A nanobody against the terminal strand of a DUF5615 protein

A phenylalanine ends the chain of the target, a DUF5615 domain-containing protein from Candidatus Roizmanbacteria. It closes a short strand that begins with a glutamate and runs through a leucine and two valines. The binder is a 126-residue nanobody that meets this strand mainly with its CDR3 loop. All structures here are generated by computer, and their effects on binding are predicted rather than measured.

Target sequence: MKFLVDENIPHSLIAFFIEKNYEILDVKNSKYHQANDEELSDLSVKENYIIITFDKDFLGIKKKQKQLRCIILNLSTLDVDYLKSYLEILFKKHKNILEKNNFLIFCKRDELVVF

Starting nanobody: QVQLQESGGGLVQAGGSLRLSCAASGGTLSRYNVAWFRQAPGKAREFAAGITRTGGSTDYEDSVKGRFTISRDNAKNTMYLQMNSLKPEDTAVYYCAAVQLEGNVLVLNKDFYDYWGKGTQVTVSS

Folding the sequences together gives this model.
């Protein structure tokens, strides 16, 4: 799986993706650092990335770009150990969702909403 | 594996109420995330209401919030959609759908559902 991590994701969380041998585009440290959400959405569909973000505006983008693959972390925390544990469980339990051609997973502490 | 059958559709005047039922057979509905979808004439099949496998959470399409209530009765192996204050724009074929996913998941995306009923027509006259 290939991931696109937007600028608001803690840099220390990047280590999780590297440790798991996932390909990652760290937007903050790339040529796309000035891209808006629609540009990132277009890139992710074109290059087959899953977007990881805190930004709920991707819910609106999903309505326009149905092929979008996105995970919104709505967890009200920047605690990296919590976020790593959450993502580990998500990837283990919901691999079948992540393998789909299009999805948006809205992550809450005790619930997922899949668009 | 599981088979779903809708009932309770029909013709109703605007402002009226209907209760749709989705009876499951060949499987235990409590193992499934379940939802109602609807398809208005000339439109795509769209999410209307969903309930988690555990029953802890529900979600509704914005246009039906406050008017529709999804519920499940595991003892009867049946899911329900109570529809109140019906409007002509609620006219559609209503489908129940089920998918088995781990954890507490609400699924609004129709492409994730493995099992579908045949649909029941709801017509709301003005």

Numbering is sequential along each chain, with no antibody scheme. At the start, binder residues 104 to 109 lie along the target's strand, making backbone hydrogen bonds to its Leu112 and Val114. The binder's Phe112 rests against target Ile97, Lys100, Phe103 and Val114. Each candidate carries changes to the binder and is compared with the parent sequence, the best design up to that point.

Under Val107 to Ile and Leu108 to Ala, the interface is predicted to become weaker. The isoleucine settles against target Val114, but the alanine, while still touching target Phe115, cannot reach Val113 as leucine did. That loss may outweigh the gain.

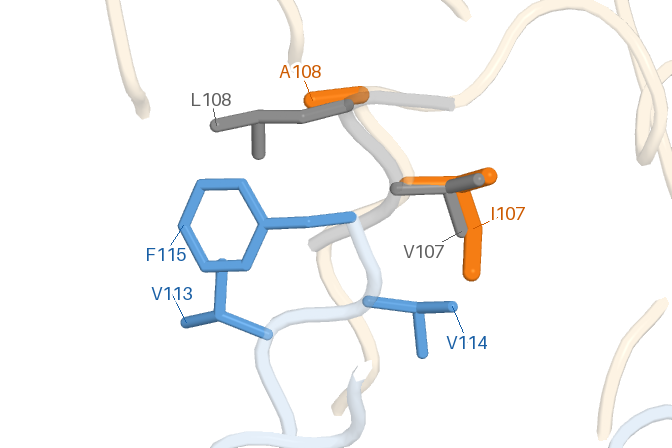
Leu108 to Ala and Val107 to Ile beside target Val113, Val114 and Phe115, with old side chains gray, new ones orange and target residues blue. Only one of the repeated predictions is pictured each time, with dashes for its possible hydrogen bonds; the text counts only contacts that most of the models share.

With Leu108 to Gly and Asn109 to Ala in place, the binder is expected to fall far below the parent sequence. No reliable bound arrangement emerges. Leucine covered target Val113 and Phe115, and asparagine hydrogen-bonded to target Asn102 and the Phe115 backbone, so removing both side chains probably unfastens this end of the loop.

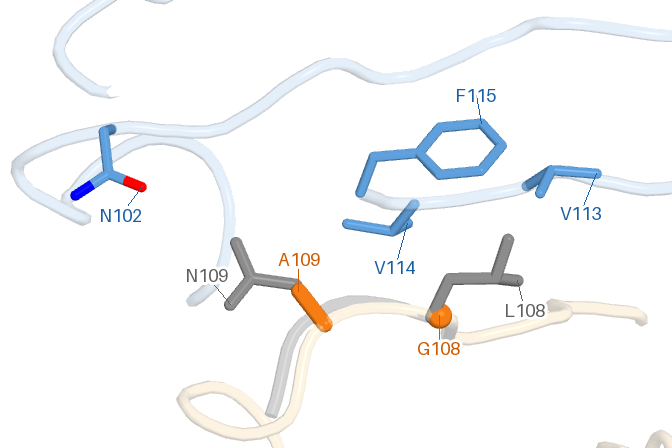
Asn109 to Ala and Leu108 to Gly, with target Asn102 and Val113 to Phe115.

Changing Asn109 to Phe and Phe112 to Tyr sharply reduces predicted affinity. The binder again cannot be placed with confidence. A phenyl ring cannot make the asparagine's side-chain hydrogen bonds, though the tyrosine's added hydroxyl could also be responsible.

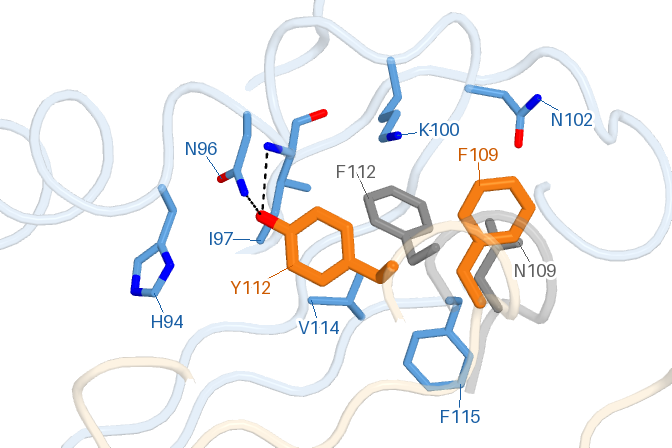
Phe112 to Tyr and Asn109 to Phe near target Ile97, Lys100, Asn102 and Phe115.

The computed verdict on Val105 to Ile and Leu106 to Thr is essentially unchanged binding. Isoleucine still lies on target Leu112 and now reaches His94. Threonine keeps the backbone pairing but gives up leucine's contact with target Glu111 and Val113. The effects may cancel, and the parent sequence stays.

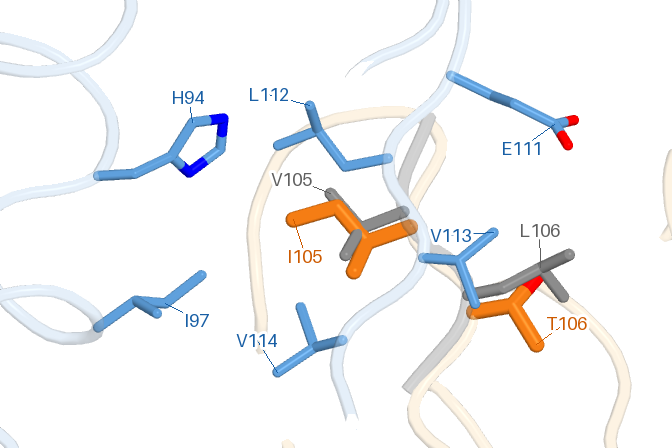
Leu106 to Thr and Val105 to Ile, with target His94 and Glu111 to Val114.

Under Leu108 to Ile and Asp111 to Asn, the modelled interface weakens. Isoleucine meets the same target residues as leucine, and position 111 only grazes target Lys100 either way. The contacts offer no clear explanation.

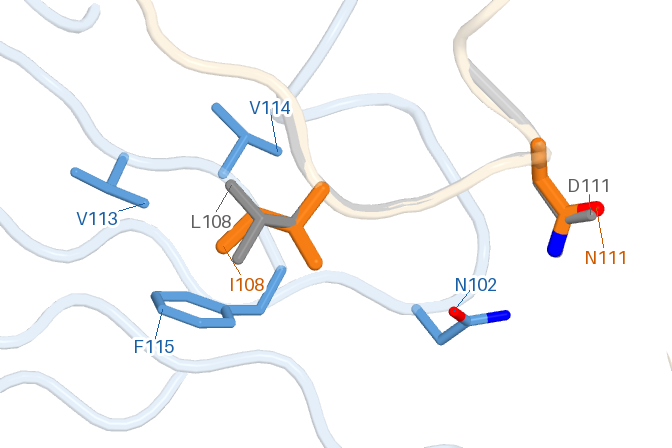
Leu108 to Ile and Asp111 to Asn near target Asn102, Val113 and Phe115.

With Asn104 to His and Leu108 to Phe, the binder is predicted to underperform the parent sequence. The phenylalanine covers target Val113 and Phe115, and binder Val107 moves against target Val114. However, histidine lacks asparagine's hydrogen bond to the backbone of target Asp110, and binder Asn109 loses its backbone bond to Val114, which suggests poorer pairing at both ends.

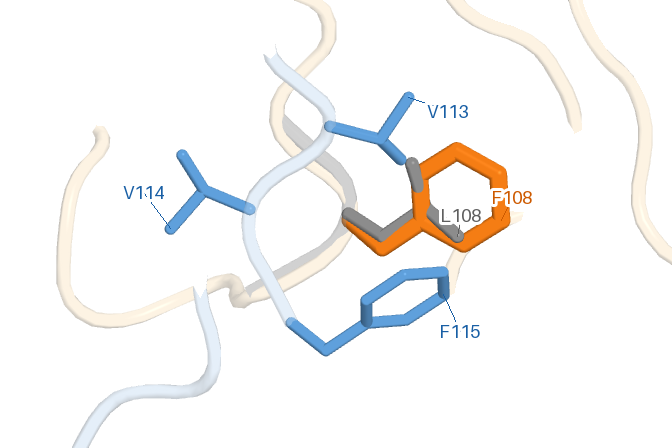
Leu108 to Phe beside target Val113, Val114 and Phe115.

Changing Val105 to Glu and Leu106 to Glu greatly lowers the expected affinity, and no dependable complex forms in the model. The old side chains lay on target Leu112, Val113 and Glu111. Carboxylates there would plausibly be both costly to bury and repelled by the target's glutamate.

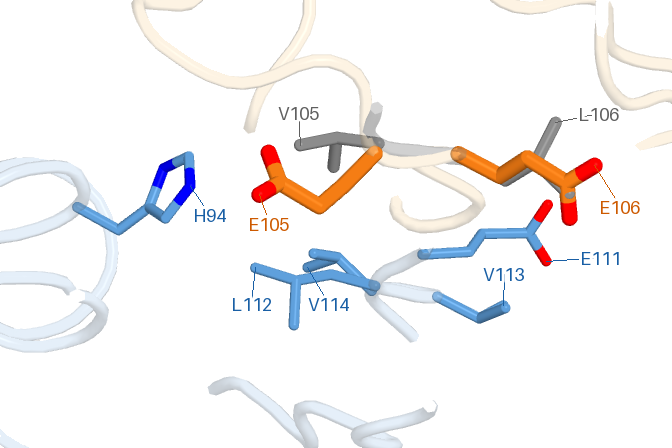
Leu106 to Glu and Val105 to Glu laid onto the earlier pose, with target His94 and Glu111 to Val114.

For Glu102 to Ser and Leu108 to Phe, the predicted verdict is much reduced binding. Neither new residue holds a consistent contact, and binder Leu106 leaves target Val113. The glutamate only brushed target Lys93 and His94, so its contacts do little to explain the disruption.

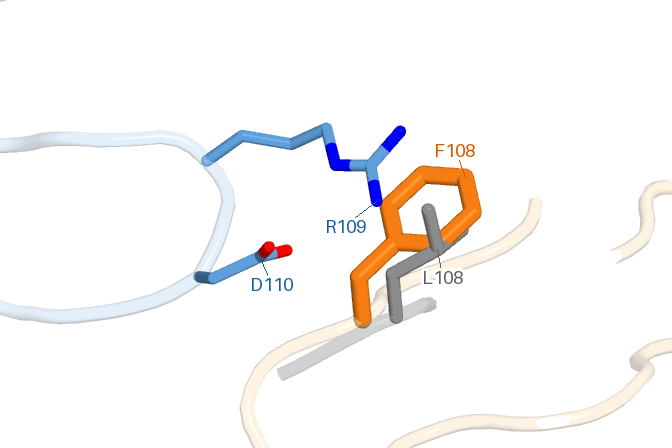
Leu108 to Phe near target Arg109 and Asp110, with the old binder laid onto the new pose.

Under Leu101 to Met and Leu106 to Arg, the interface is predicted to become far stronger. Methionine packs against target Ile97, which leucine scarcely reached. Arginine keeps the backbone pairing and the contact with target Val113 while adding a salt bridge to Glu111, despite the like charge of target Lys108 nearby. Its long stem and charged tip seem suited to a hydrophobic residue next to an acid. Elsewhere, binder Asp111 gains a hydrogen bond to target Asn102, while binder Ser57 and Leu108 release target Glu111 and Val113, respectively. This candidate becomes the parent sequence.

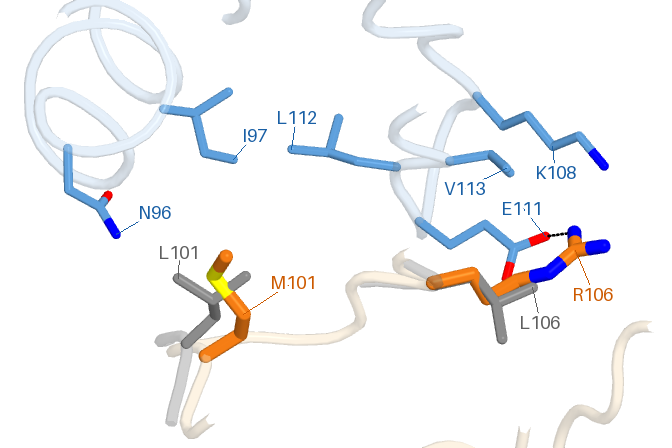
Leu106 to Arg and Leu101 to Met, with target Ile97, Lys108, Glu111 and Val113.

With Arg106 to Val and Leu108 to Glu, the binder falls far short of the parent sequence in the prediction. It sits differently, with valine finding no stable partner and glutamate forming a salt bridge to target Arg109. The new ion pair apparently cannot replace the hold these positions had on the strand.

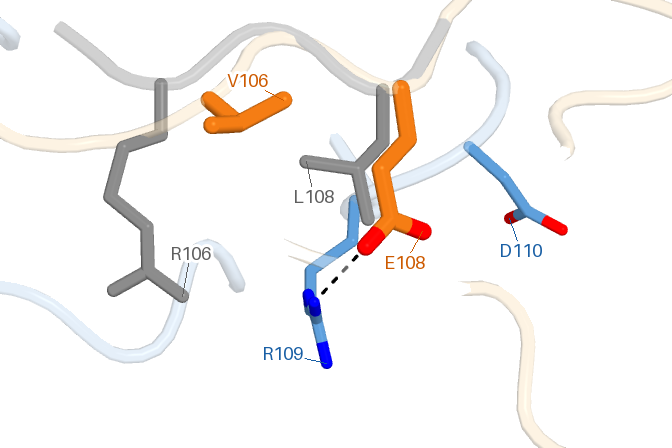
Arg106 to Val and Leu108 to Glu near target Arg109 and Asp110, with the old binder laid onto the new pose.

Changing Met101 to Leu and Arg106 to Val strongly reduces computed affinity. Leucine here still packs on target Ile97, whereas valine retains only the backbone pairing, without the Glu111 salt bridge or the Val113 contact. This points to position 106 as the likelier cause.

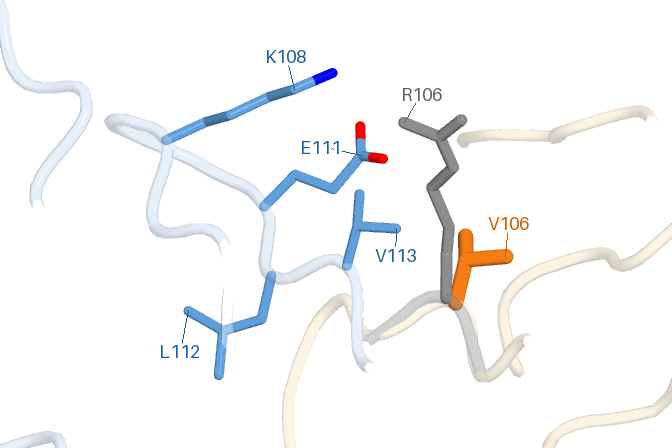
Arg106 to Val beside target Lys108, Glu111, Leu112 and Val113.

The modelled verdict on Arg106 to His and Phe112 to Arg is greatly reduced binding. Histidine, shorter and mostly neutral, makes no salt bridge. The new arginine hydrogen-bonds to the backbone of target Asn102 and Phe115 but abandons phenylalanine's packing on Ile97, Lys100 and Phe103. It may also compete with binder Asn109, which loses its bonds to target Asn102 and Phe115.

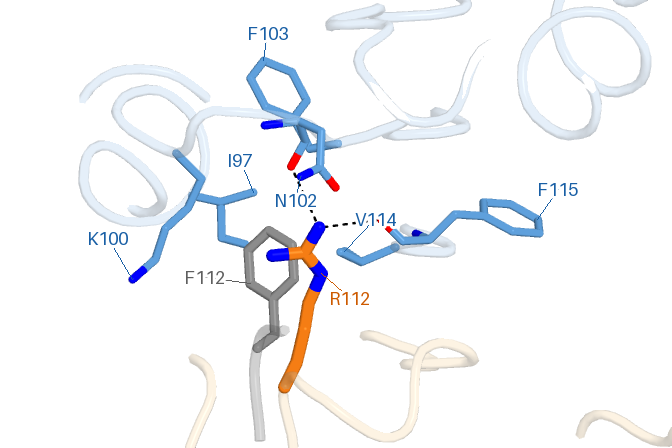
Phe112 to Arg among target Ile97, Lys100, Asn102, Phe103, Val114 and Phe115.

Under Val107 to Ile and Phe112 to Gln, the predicted interface strengthens. Isoleucine packs on target Val114. Glutamine preserves most of the ring's contacts and adds hydrogen bonds to the backbone of target Ile97 and Asn102, suggesting that this hollow rewards a polar tip on a slim side chain. Binder Gln100 also gains a backbone hydrogen bond to target Asn96, and binder Asp114 a salt bridge to target Lys100. Both changes pass into the parent sequence.

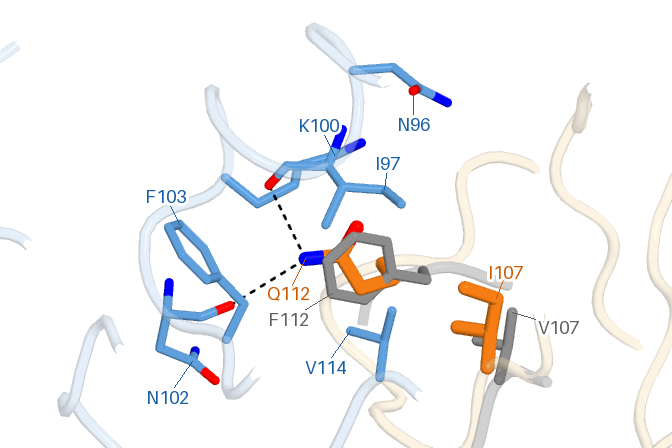
Phe112 to Gln and Val107 to Ile, with target Ile97, Lys100, Asn102 and Val114.

With Leu108 to Ile and Asn109 to Gln, the binder is expected to trail the parent sequence. Both new side chains touch target Phe115, and glutamine still hydrogen-bonds to Asn102, but it misses asparagine's bonds to the backbone of those target residues. Its extra methylene may carry the amide too far.

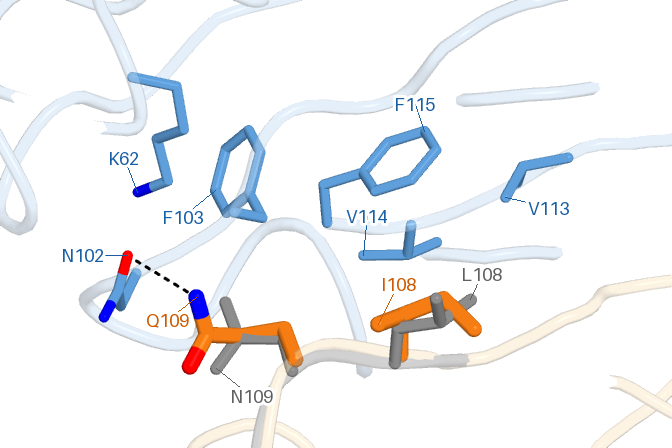
Asn109 to Gln and Leu108 to Ile, with target Asn102 and Val113 to Phe115.

Changing Arg106 to Val and Asp111 to Glu cuts predicted affinity severely. Glutamate keeps the hydrogen bond to target Asn102, and valine this time packs on target Glu111 and Val113. The salt bridge is gone, however, as is the bond from binder Gln112 to target Asn102. Packing at 106 seems a poor substitute for charge.

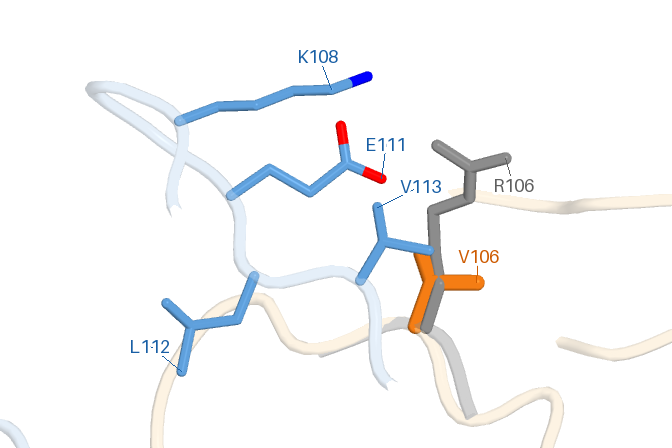
Arg106 to Val next to target Lys108, Glu111 and Val113.

For Val99 to Ile and Asn109 to Tyr, the computed verdict is much weaker binding. Position 99 stays at the fringe of the interface. Tyrosine rests on target Phe115 but makes none of asparagine's hydrogen bonds, probably the main cost, and binder Asn104 loses its side-chain hold on target Asp110 and Glu111.

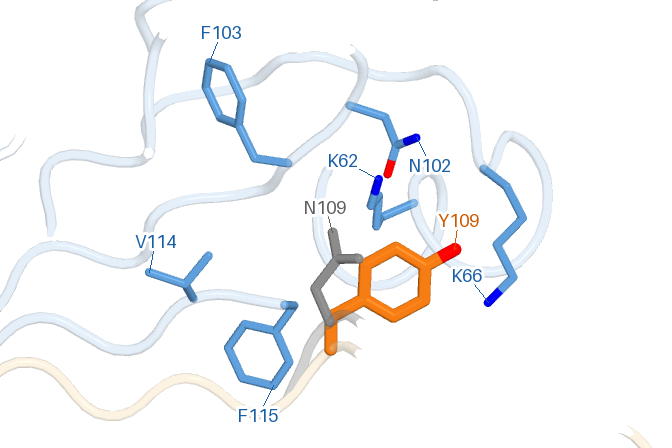
Asn109 to Tyr near target Lys62, Asn102, Val114 and Phe115.

Under Asn104 to Arg and Leu108 to Phe, the interface is expected to become stronger. Arginine gives up the hydrogen bond to the target's Asp110 backbone but stays against Glu111. Positive charge may suit these acids, although no salt bridge appears. Phenylalanine spans target Val113 and Phe115, restoring a Val113 contact the parent's leucine lacked. The same ring appeared in weaker candidates earlier, so its value may depend on its neighbors. Both changes are carried forward.

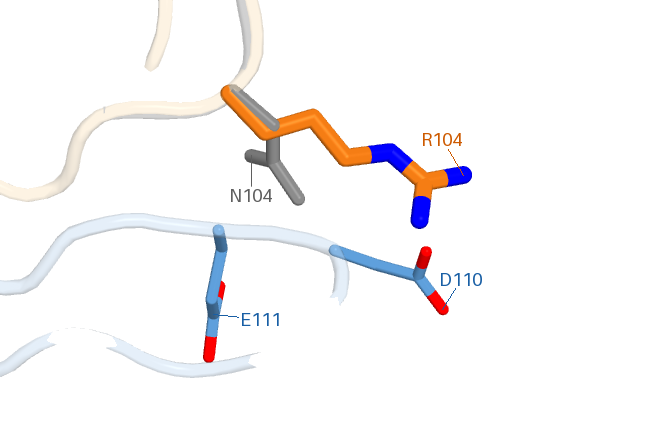
Asn104 to Arg beside target Asp110 and Glu111.

With Phe108 to Leu and Asn109 to Gln, the binder is predicted to perform far below the parent sequence. Leucine does not reach target Val113, and glutamine again misses the backbone of target Asn102 and Phe115. Binder Gln112 also loses its bond to Asn102, so packing and hydrogen bonding appear to suffer together.

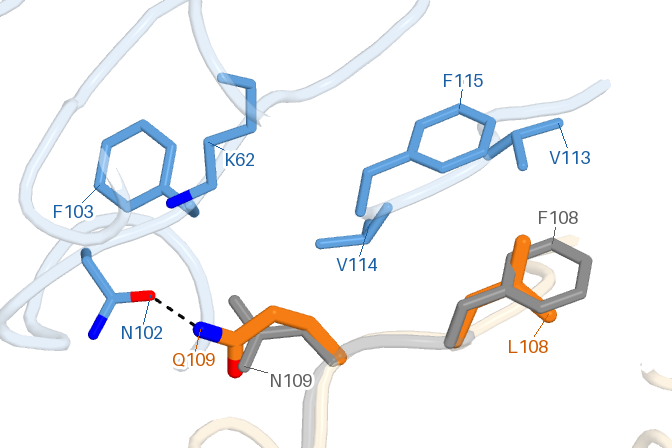
Asn109 to Gln and Phe108 to Leu, with target Asn102 and Val113 to Phe115.

The best design overall carries Met101, Arg104, Arg106, Ile107, Phe108 and Gln112. Its interface is modelled with confidence, and it is predicted to bind far better than the starting nanobody.

Final nanobody: QVQLQESGGGLVQAGGSLRLSCAASGGTLSRYNVAWFRQAPGKAREFAAGITRTGGSTDYEDSVKGRFTISRDNAKNTMYLQMNSLKPEDTAVYYCAAVQMEGRVRIFNKDQYDYWGKGTQVTVSS

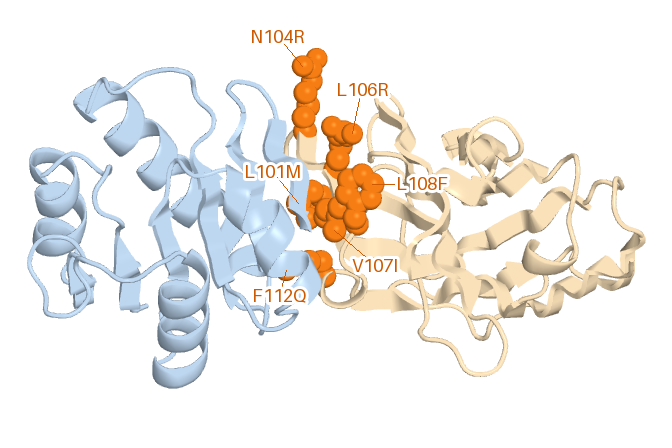
The final complex, with the target pale blue, the binder pale orange and side chains that differ from the start as orange spheres.

For this target, the predictions favor a loop that pairs its backbone with target Leu112 and Val114 and matches its side chains to the surface along the way. Because changes came in pairs, each position's share is an inference. At the acidic end, the models prefer arginine at binder position 106, bridging to target Glu111, and accept another at 104. Along the middle they favor hydrophobic residues at binder 105, 107 and 108, covering target Leu112, Val114, and Val113 with Phe115, respectively, and at 101 against target Ile97. At the far end they favor the short amide of binder Asn109, bonded to target Asn102 and Phe115, and a glutamine at 112 that both packs and hydrogen-bonds. The predictions disfavor candidates with acids at binder positions 105, 106 or 108, very small residues at 108, any tested replacement for Asn109, or the loss of arginine at 106.